Reshaping a minibinder for a helical face of formiminotetrahydrofolate cyclodeaminase

How does a small protein grip a surface that is both oily and charged? Our site, on formiminotetrahydrofolate cyclodeaminase from the Rhizobium/Agrobacterium group, is built of helices that display leucines and a phenylalanine among arginines and glutamates. Covering nonpolar groups pays, but stripping water from a charge is costly unless a partner takes its place. Every structure and binding outcome here is a computational prediction, and none is a measurement.

The target sequence is: MDLQDIDLKTMLAQIGRASPSISGSTAALVAGQLGIAMARMAFEVSHKRGSDTELVTERLDFLLAQIKKATEDDRVASMALIEAYHQNSSAADRKSVLIDATRAPLAAAHLLVELLELLDGDASKVASDVASDFDGGVELISAAFAAVMMAVESNLRDDDAQLIRARTQSSQSSLSVRAERTIQRLRQDRSK

Our 64-residue binder starts as: NELLEAAKRLAERQDDAIAFALMLPVIDYFEKAGDPESKRRAIEFFKRRLPRLDDDFFDFMFGR

Structure prediction before any mutation:
């Protein structure tokens, strides 16, 4: 059963335990999807107010579809990684699983940064009476990005992950710089 | 390959955010189809289309 087919009560129970079936990075990505929905609400209301937001809403829907896929990929890969460590799998077997568990959250992180930059480009179109929904959405998306990057860093602490860490370092650095700059701009504009 | 050419035309007309988001399912499709030549050509195209992404990104995400 896909994440989007379970109710909130079930999801909270599957996260909030010592042996979870939904990892922390996956939970963070779900929170990010809620943030995207809040931003979408703000653009939909703004459209009803006469703002030209139809194109940005279409773009959000396309990005969200890819983020949903990346979230499901992360759920599968993160659980496989946890299982590999519980079974004391060989370093070679863990390496394959670790590659998958790095690719999925990193793809999600890229999509979140693209989405933040899209939101920054269209923030001026948001009607004042839904600015708080837009701003709250930005904060949830920003938190999801931060938590996903923490999960990547945590998964790459192992000595046998040094090559993967080296191969992904420029992407991680670039994403962090882009995210910080974009979030800073979005927060500054909200004070107006 | 008609699918690859259609995907390239669509990605060329879109902004960077949508082009990035398109890249993922396009490359995944050719990987799962067992078509390494179309996958390689797709990667070559997206390297040019999305120059913000470096070779380490493409090698890690879509290589071995």
């Amino acid at each position: 059963m896909d994440l989007q087919d379970i109710d909130l009560k079930t999801m909270l129970a599957q996260i909030g335990r010592a042996s979870p079936s939904i990892s922390g990075s996956t939970a963070a990505l779900v929170a990010g999807q809620l943030g995207i929905a809040m931003a979408r609400m703000a653009f939909e209301v703004s459209h009803k107010r006469g703002s030209d937001t139809e194109l940005v809403t279409e773009r959000l829907d396309f990005l969200l579809a890819q983020i949903k896929k990346a979230t499901e990929d992360d759920r599968v890969a993160s659980m496989a990684l946890i299982e590999a460590y519980h079974q004391n799998s060989s370093a070679a077997d863990r390496k394959s699983v670790l590659i998958d568990a790095t690719r999925a959250p990193l793809a999600a992180a890229h999509l979140l940064v693209e989405l933040l930059e899209l939101l920054d480009g269209d923030a001026s179109k948001v009607a004042s009476d839904v600015a708080s929904d837009f701003d709250g959405g930005v904060e949830l998306i920003s938190a999801a990005f931060a938590a996903v990057m923490m999960a990547v860093e945590s998964n790459l602490r192992d000595d046998d992950a040094q090559l993967i860490r080296a191969r992904t370092q420029s992407s991680q650095s670039s994403l962090s710089v882009r995210a910080e700059r974009t979030i800073q701009r979005l927060r500054q504009d909200r004070s107006k | 390959n008609e699918l690859l050419e259609a995907a390239k035309r669509l990605a060329e007309r879109q902004d960077d955010a949508i082009a990035f988001a398109l890249m993922l399912p396009v490359i995944d499709y050719f990987e799962k189809a067992g078509d390494p030549e179309s996958k390689r050509r797709a990667i070559e195209f997206f390297k040019r289309r999305l120059p913000r992404l470096d070779d380490d990104f493409f090698d890690f995400m879509f290589g071995r």

Each step alters the reference, meaning the best design so far, and is compared with it. Replaced residues always belong to the binder, and the partners they touch belong to the target.

We begin with Ala17Gln and Phe57Tyr together. Ala17, in the binder's second helix, grazes the target's Leu63 and Glu114, while Phe57, in its fourth helix, rests on His110. Is binding impaired by the pair? Yes, it is predicted to be. Gln17 reaches Glu114 and Leu118, Tyr57 stays on His110, and the binder's Arg52 gains a salt bridge to Glu114. These contacts do not explain the loss, and this step alone cannot assign it to either replacement.

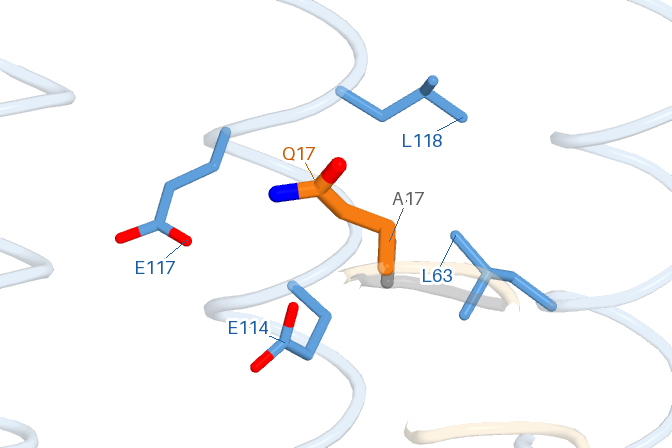
Ala17Gln beside the target's Leu63, Glu114, Glu117 and Leu118, with the old side chain in gray, the new one in orange and target residues in blue. Only one of the repeated predictions is pictured each time, with dashes for its possible hydrogen bonds; the discussion ignores those that don't recur across predictions.

Leu24, in the second helix, lies against the target's Leu111. Can the Leu24Arg variant out-bind the reference? No, it is predicted to fall far short. The arginine only brushes Ala107, and the binder's Pro25 comes away from Gln66. A long, charged side chain probably cannot settle into this nonpolar spot and disturbs the seating of the helix.

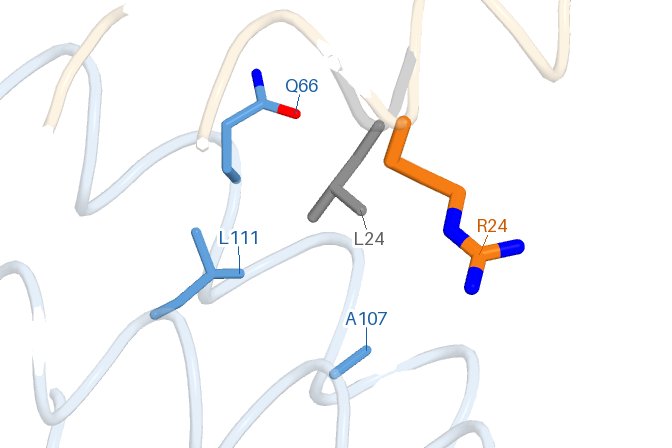
Leu24Arg with the target's Gln66, Ala107 and Leu111.

Now take Phe57Tyr by itself, on the ring that leans on the target's His110. Does this variant gain or lose affinity? It loses a great deal of predicted affinity. Tyr57 merely skims His110 and Ser171, while the binder's Leu53 moves against His110. The added hydroxyl may be hard to accommodate here. Both variants carrying Tyr57 lose, and the earlier one loses less, so Gln17 may have softened the damage.

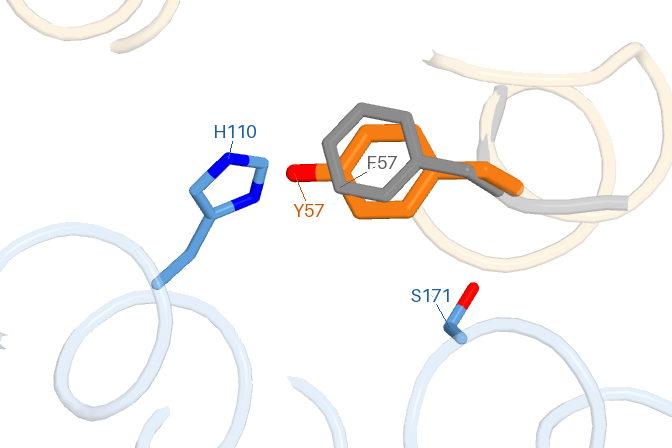
Phe57Tyr with the target's His110 and Ser171.

Consider two loop replacements, Gln14Glu and Arg52Tyr. Gln14 has no lasting partner, and Arg52 forms a salt bridge with the target's Glu117 but sits near the like charge of Arg178. How would the pair change engagement? It strengthens engagement in the model. Glu14 forms a salt bridge with Arg59, and the binder's Asp15 settles against that arginine too. Tyr52 hydrogen bonds to Glu114 and lies against both it and Arg178. A new charge pair and relief from repulsion are both plausible causes, and we cannot divide the credit. Both replacements enter the reference.

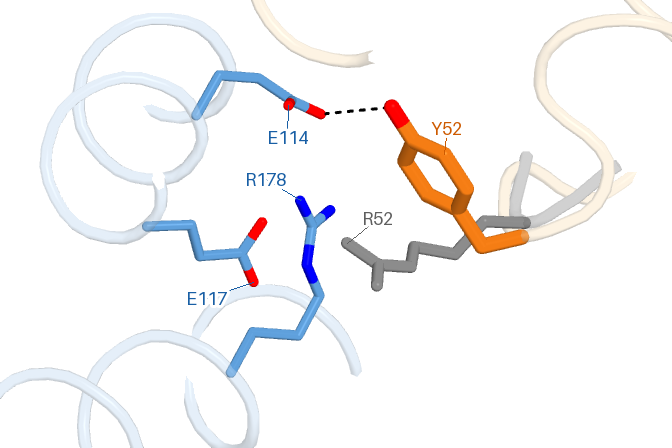
Arg52Tyr with the target's Glu114, Glu117 and Arg178.

Pro25 sits within the second helix, touching the target's Gln66. Is Pro25Arg an upgrade or a downgrade for binding? A predicted upgrade, and we carry it forward. Arg25 makes only glancing contact with Ala65 and Gln66 in this model, so the contacts offer little explanation. Proline lacks the backbone NH that a helix uses for hydrogen bonding, and removing it may steady the helix.

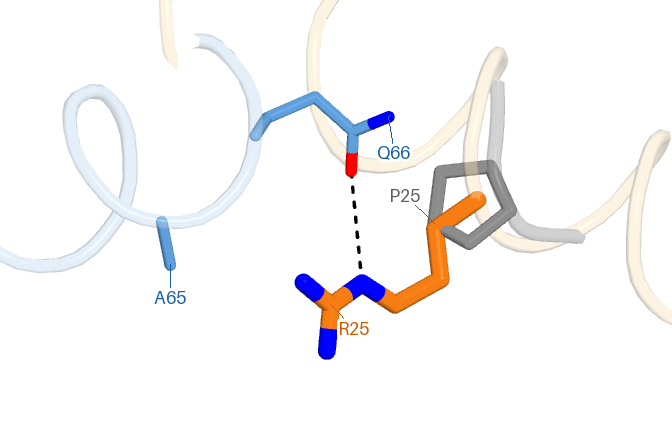
Pro25Arg with the target's Ala65 and Gln66.

Ile18, also in the second helix, nestles against the target's Arg59 and Phe62. Is Ile18Gln better, worse or the same for binding? Worse, by prediction. Glutamine keeps the same partners, so the difference presumably lies in the quality of the fit. A flexible amide is likely a poorer match than a branched hydrocarbon for an aromatic ring and an arginine's aliphatic stem.

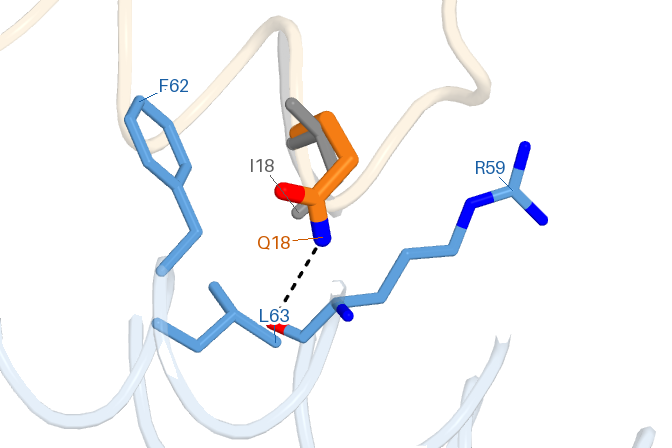
Ile18Gln with the target's Arg59, Phe62 and Leu63.

Asp56, in the fourth helix, is at the fringe of the target's Arg167 and Ser170. Is binding impaired by Asp56Ser? No, predicted binding is essentially preserved. Serine makes the same faint contacts, which suggests that the aspartate's charge contributes little despite the nearby arginine. With no clear gain, the reference keeps Asp56.

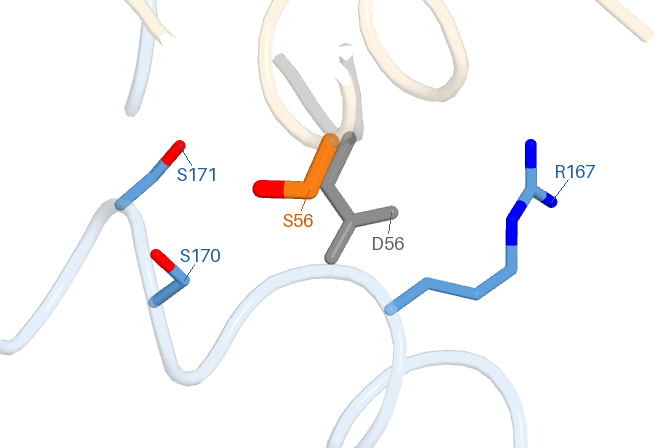
Asp56Ser with the target's Arg167, Ser170 and Ser171.

Phe20 extends from the second helix across the target's His110, Leu111 and Glu114. Can Phe20Glu out-bind the reference? No, its computed binding is far weaker. The glutamate finds a salt bridge with Arg178, but it leaves His110 and Leu111 and presses against the like-charged Glu114. The binder's Ile18 picks up Leu63, while its Asp15, Ala17 and Ala21 each lose a contact. The salt bridge apparently cannot repay the repulsion and the loss of a broad nonpolar surface.

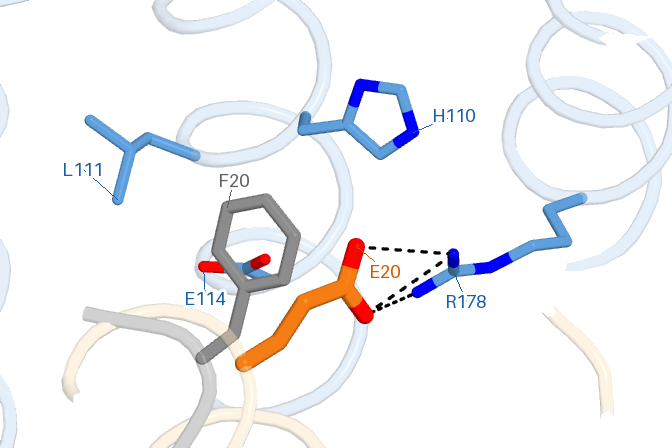
Phe20Glu with the target's His110, Leu111, Glu114 and Arg178.

Glu12, in the first helix, makes no consistent contact with the target. Tell me, does Glu12Asn gain or lose affinity? Neither, as predicted affinity is about unchanged. Asparagine finds no partner either, so this position probably lies outside the interface. The reference stays as it is.

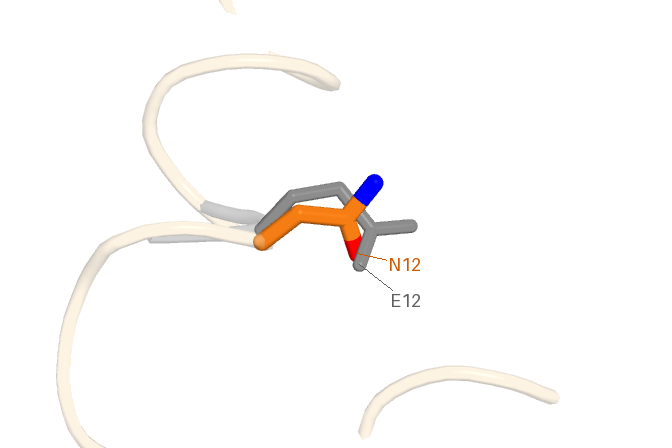
Glu12Asn, with no target residue near enough to be drawn.

Next come Tyr52Ser and Phe60Tyr together. Tyr52 engages the target's Glu114 and Arg178. Phe60, in the fourth helix, is surrounded by Ile99, Thr102, Arg103, Ile164, Arg167 and Thr168, and its backbone hydrogen bonds to Arg103. How would these replacements change engagement? They greatly weaken it in the prediction. Ser52 loses hold of the target. Tyr60 keeps the backbone bond but lies only against Arg103, Leu106 and Thr168, and the backbone of the binder's Asp59 lets go of Arg167. Serine may be too short, and the tyrosine hydroxyl may be unwelcome in the pocket, but either or both could be responsible.

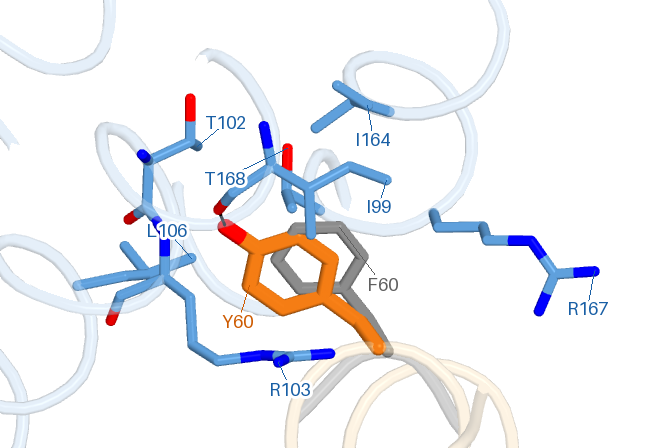
Phe60Tyr with the target's Ile99, Thr102, Arg103, Leu106, Ile164, Arg167 and Thr168.

In the current reference, Ala17 fits against the target's Leu63 and Glu114. Is Ala17Leu an upgrade or a downgrade? A large downgrade in predicted binding. Leucine keeps those partners and adds Leu118, but the binder's Asp15 no longer lies against Arg59, nor its Tyr52 against Glu114. The branched side chain may wedge neighboring contacts apart. Size alone need not be the problem, since the more flexible glutamine showed no clear harm of its own.

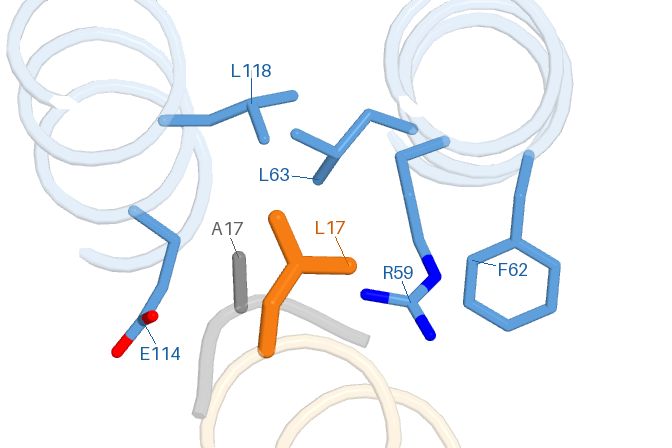
Ala17Leu with the target's Arg59, Phe62, Leu63, Glu114 and Leu118.

Asp15, in the loop before the second helix, rests against the target's Arg59 and forms a salt bridge with it. Is Asp15Pro better, worse or the same? Better for predicted binding, so it joins the reference. Proline gives up the salt bridge but contacts both Arg59 and Leu118, and the backbone of the binder's Ala17 gains a hydrogen bond to Glu114. The ring may fix the loop in a useful shape while adding nonpolar contact, with the binder's Glu14 still there to pair with Arg59.

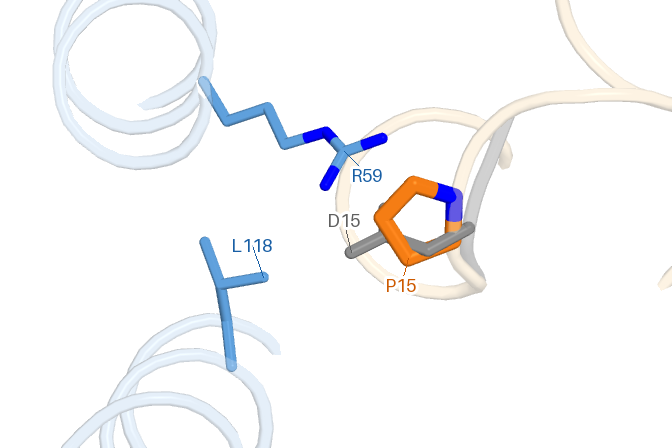
Asp15Pro with the target's Arg59 and Leu118.

Return to Phe60, whose pocket on the target stretches from Ile99 and Leu106 to Ile164 and Thr168. Is binding impaired by Phe60Thr? Yes, the model has it impaired. Threonine retains the backbone bond to Arg103 and adds a hydrogen bond to the backbone of Arg167, but the ring's extensive packing is gone. Together with the tyrosine variant, this suggests that the pocket favors a large, wholly nonpolar side chain.

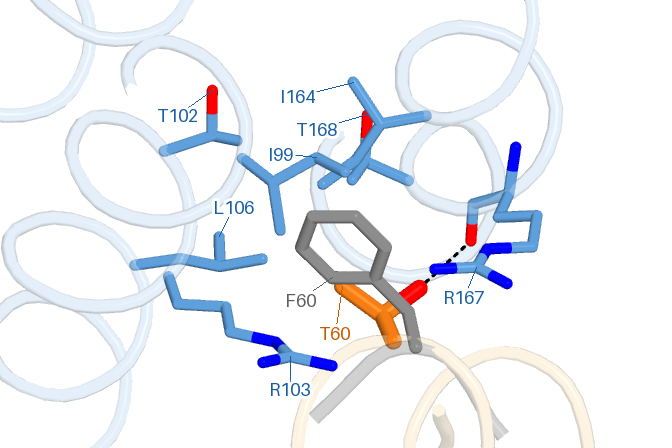
Phe60Thr with the target's Ile99, Thr102, Arg103, Leu106, Ile164, Arg167 and Thr168.

Ile18 still lies against the target's Arg59 and Phe62. Can Ile18Pro out-bind the reference? No, it is expected to fall well short. Proline keeps Arg59 but trades Phe62 for Leu63 and Glu114. The backbone bond to Glu114 passes from the binder's Ala17 to its Ala19 and Phe20, while Pro15 loses Arg59 and Ala17 loses Leu63. The start of the helix seems to be reseated, and proline, like glutamine, probably fails to cover Phe62 as isoleucine does.

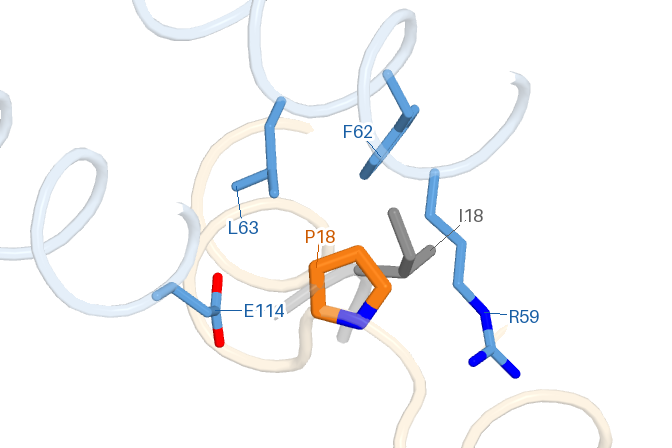
Ile18Pro with the target's Arg59, Phe62, Leu63 and Glu114.

Leu24 now touches the target's Gln66 as well as Leu111. Does Leu24Met gain or lose affinity? Neither, for computed affinity stays about level, and leucine remains. Methionine keeps Gln66 and gives up Leu111. That contact therefore looks dispensable, and the earlier loss with arginine more likely reflects its charge or bulk.

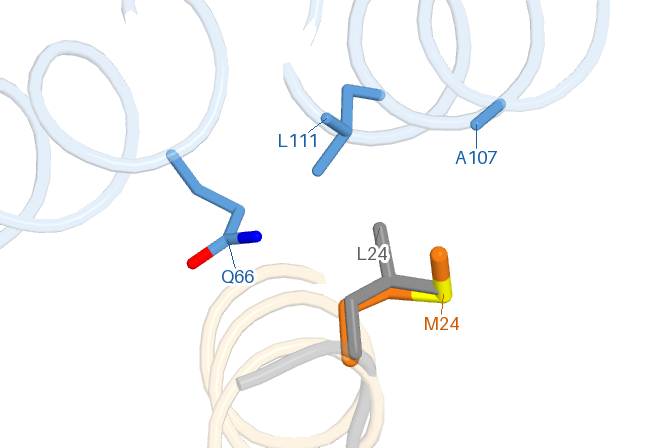
Leu24Met with the target's Gln66, Ala107 and Leu111.

Leu53, in the loop before the fourth helix, only grazes the target's His110. How would Leu53Lys change engagement? It sharply weakens predicted engagement. Lysine finds no partner, and its neighbors shift. The binder's Tyr52 no longer lies against Glu114 and Arg178 and turns to His110, while its Asp54 gains a hydrogen bond to Ser171. Leucine may support the loop's shape, which would let it matter greatly while hardly meeting the target.

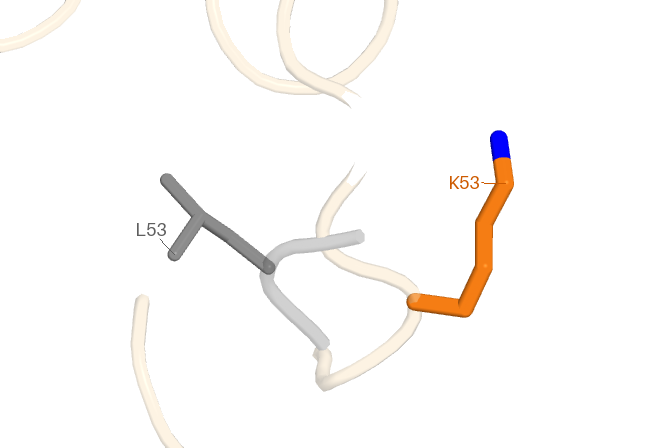
Leu53Lys, with the old binder laid onto the new pose and no target residue close enough to be drawn.

Consider Arg25Ala with Tyr52Arg. In the present reference, Arg25 lies on the target's Phe62 and hydrogen bonds to Gln66, and Tyr52 engages Glu114 and Arg178. Is this variant an upgrade or a downgrade? A downgrade, according to the prediction. Ala25 scarcely reaches Gln66, and the binder's Leu24 loses that partner. Arg52 regains the Glu117 salt bridge but lies against the like-charged Arg178. Lost contact and renewed repulsion could each contribute, and this step does not separate them.

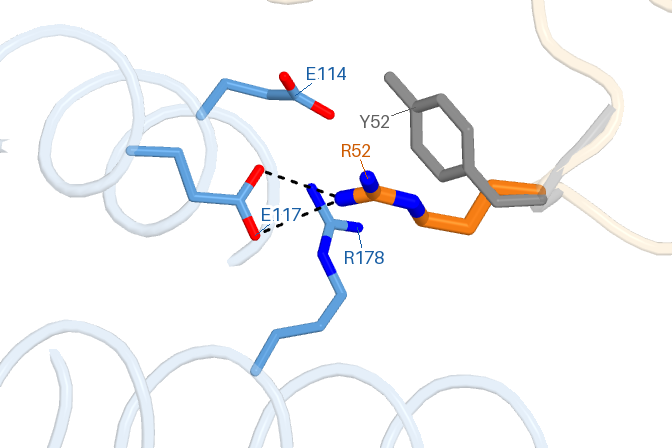
Tyr52Arg with the target's Glu114, Glu117 and Arg178.

Now exchange one acid for another with Glu14Asp and Asp59Glu. Glu14 forms a salt bridge with the target's Arg59, while the binder's Asp59, in the fourth helix, just brushes Arg167. Is the variant better, worse or the same? Worse in computed binding. Asp14 keeps the salt bridge and Glu59 remains at the edge of Arg167, so the contacts leave this unexplained. Side-chain length may matter at either position.

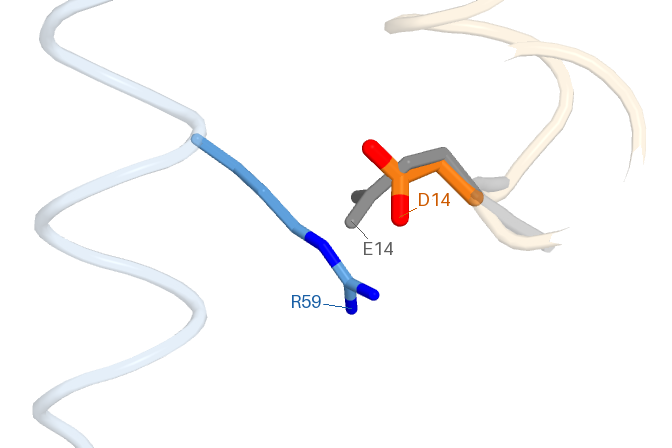
Glu14Asp with the target's Arg59.

The best design overall carries Gln14Glu, Asp15Pro, Pro25Arg and Arg52Tyr. It is predicted to bind far better than the starting design, and its interface is modelled with confidence.

Its sequence is: NELLEAAKRLAEREPDAIAFALMLRVIDYFEKAGDPESKRRAIEFFKRRLPYLDDDFFDFMFGR

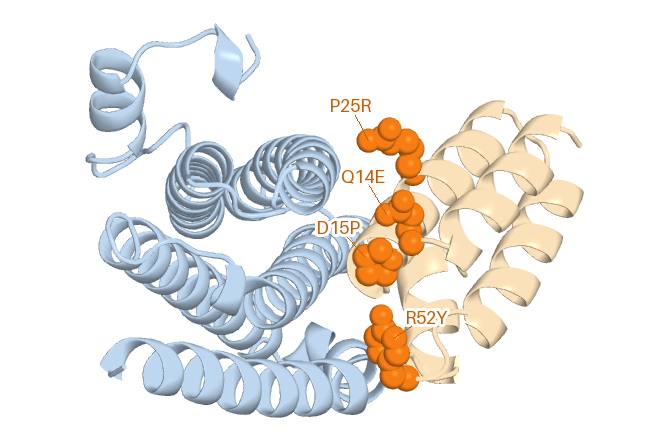
The whole final complex, with the target in pale blue, the binder in pale orange and the side chains that differ from the start as orange spheres.

What, then, does this target want from a binder? The predictions favor a largely nonpolar face on the second helix, with Ile18, Ala21 and Leu22 covering the target's Phe62, Phe20 spanning His110, Leu111 and Glu114, and leucine or methionine at position 24. Alanine suits position 17. On the fourth helix, they favor plain phenyl rings, with Phe57 on the target's His110 and Phe60 in the pocket between Ile99 and Thr168, where the binder's backbone also bonds to Arg103.

Around that core, the models favor Pro15 against the target's Arg59 and Leu118, Arg25 beside Phe62 and Gln66, and Leu53 in its loop. Glu14 paired with the target's Arg59, and Tyr52 by Glu114 and Arg178, are supported only by steps with paired replacements. Binder positions 12 and 56 appear tolerant.

The predictions argue against glutamate at binder position 20, arginine at 24, lysine at 53, leucine at 17, glutamine or proline at 18, tyrosine at 57 and threonine at 60. On this surface, a new salt bridge or hydrogen bond is not predicted to make up for removing a well-seated aromatic ring.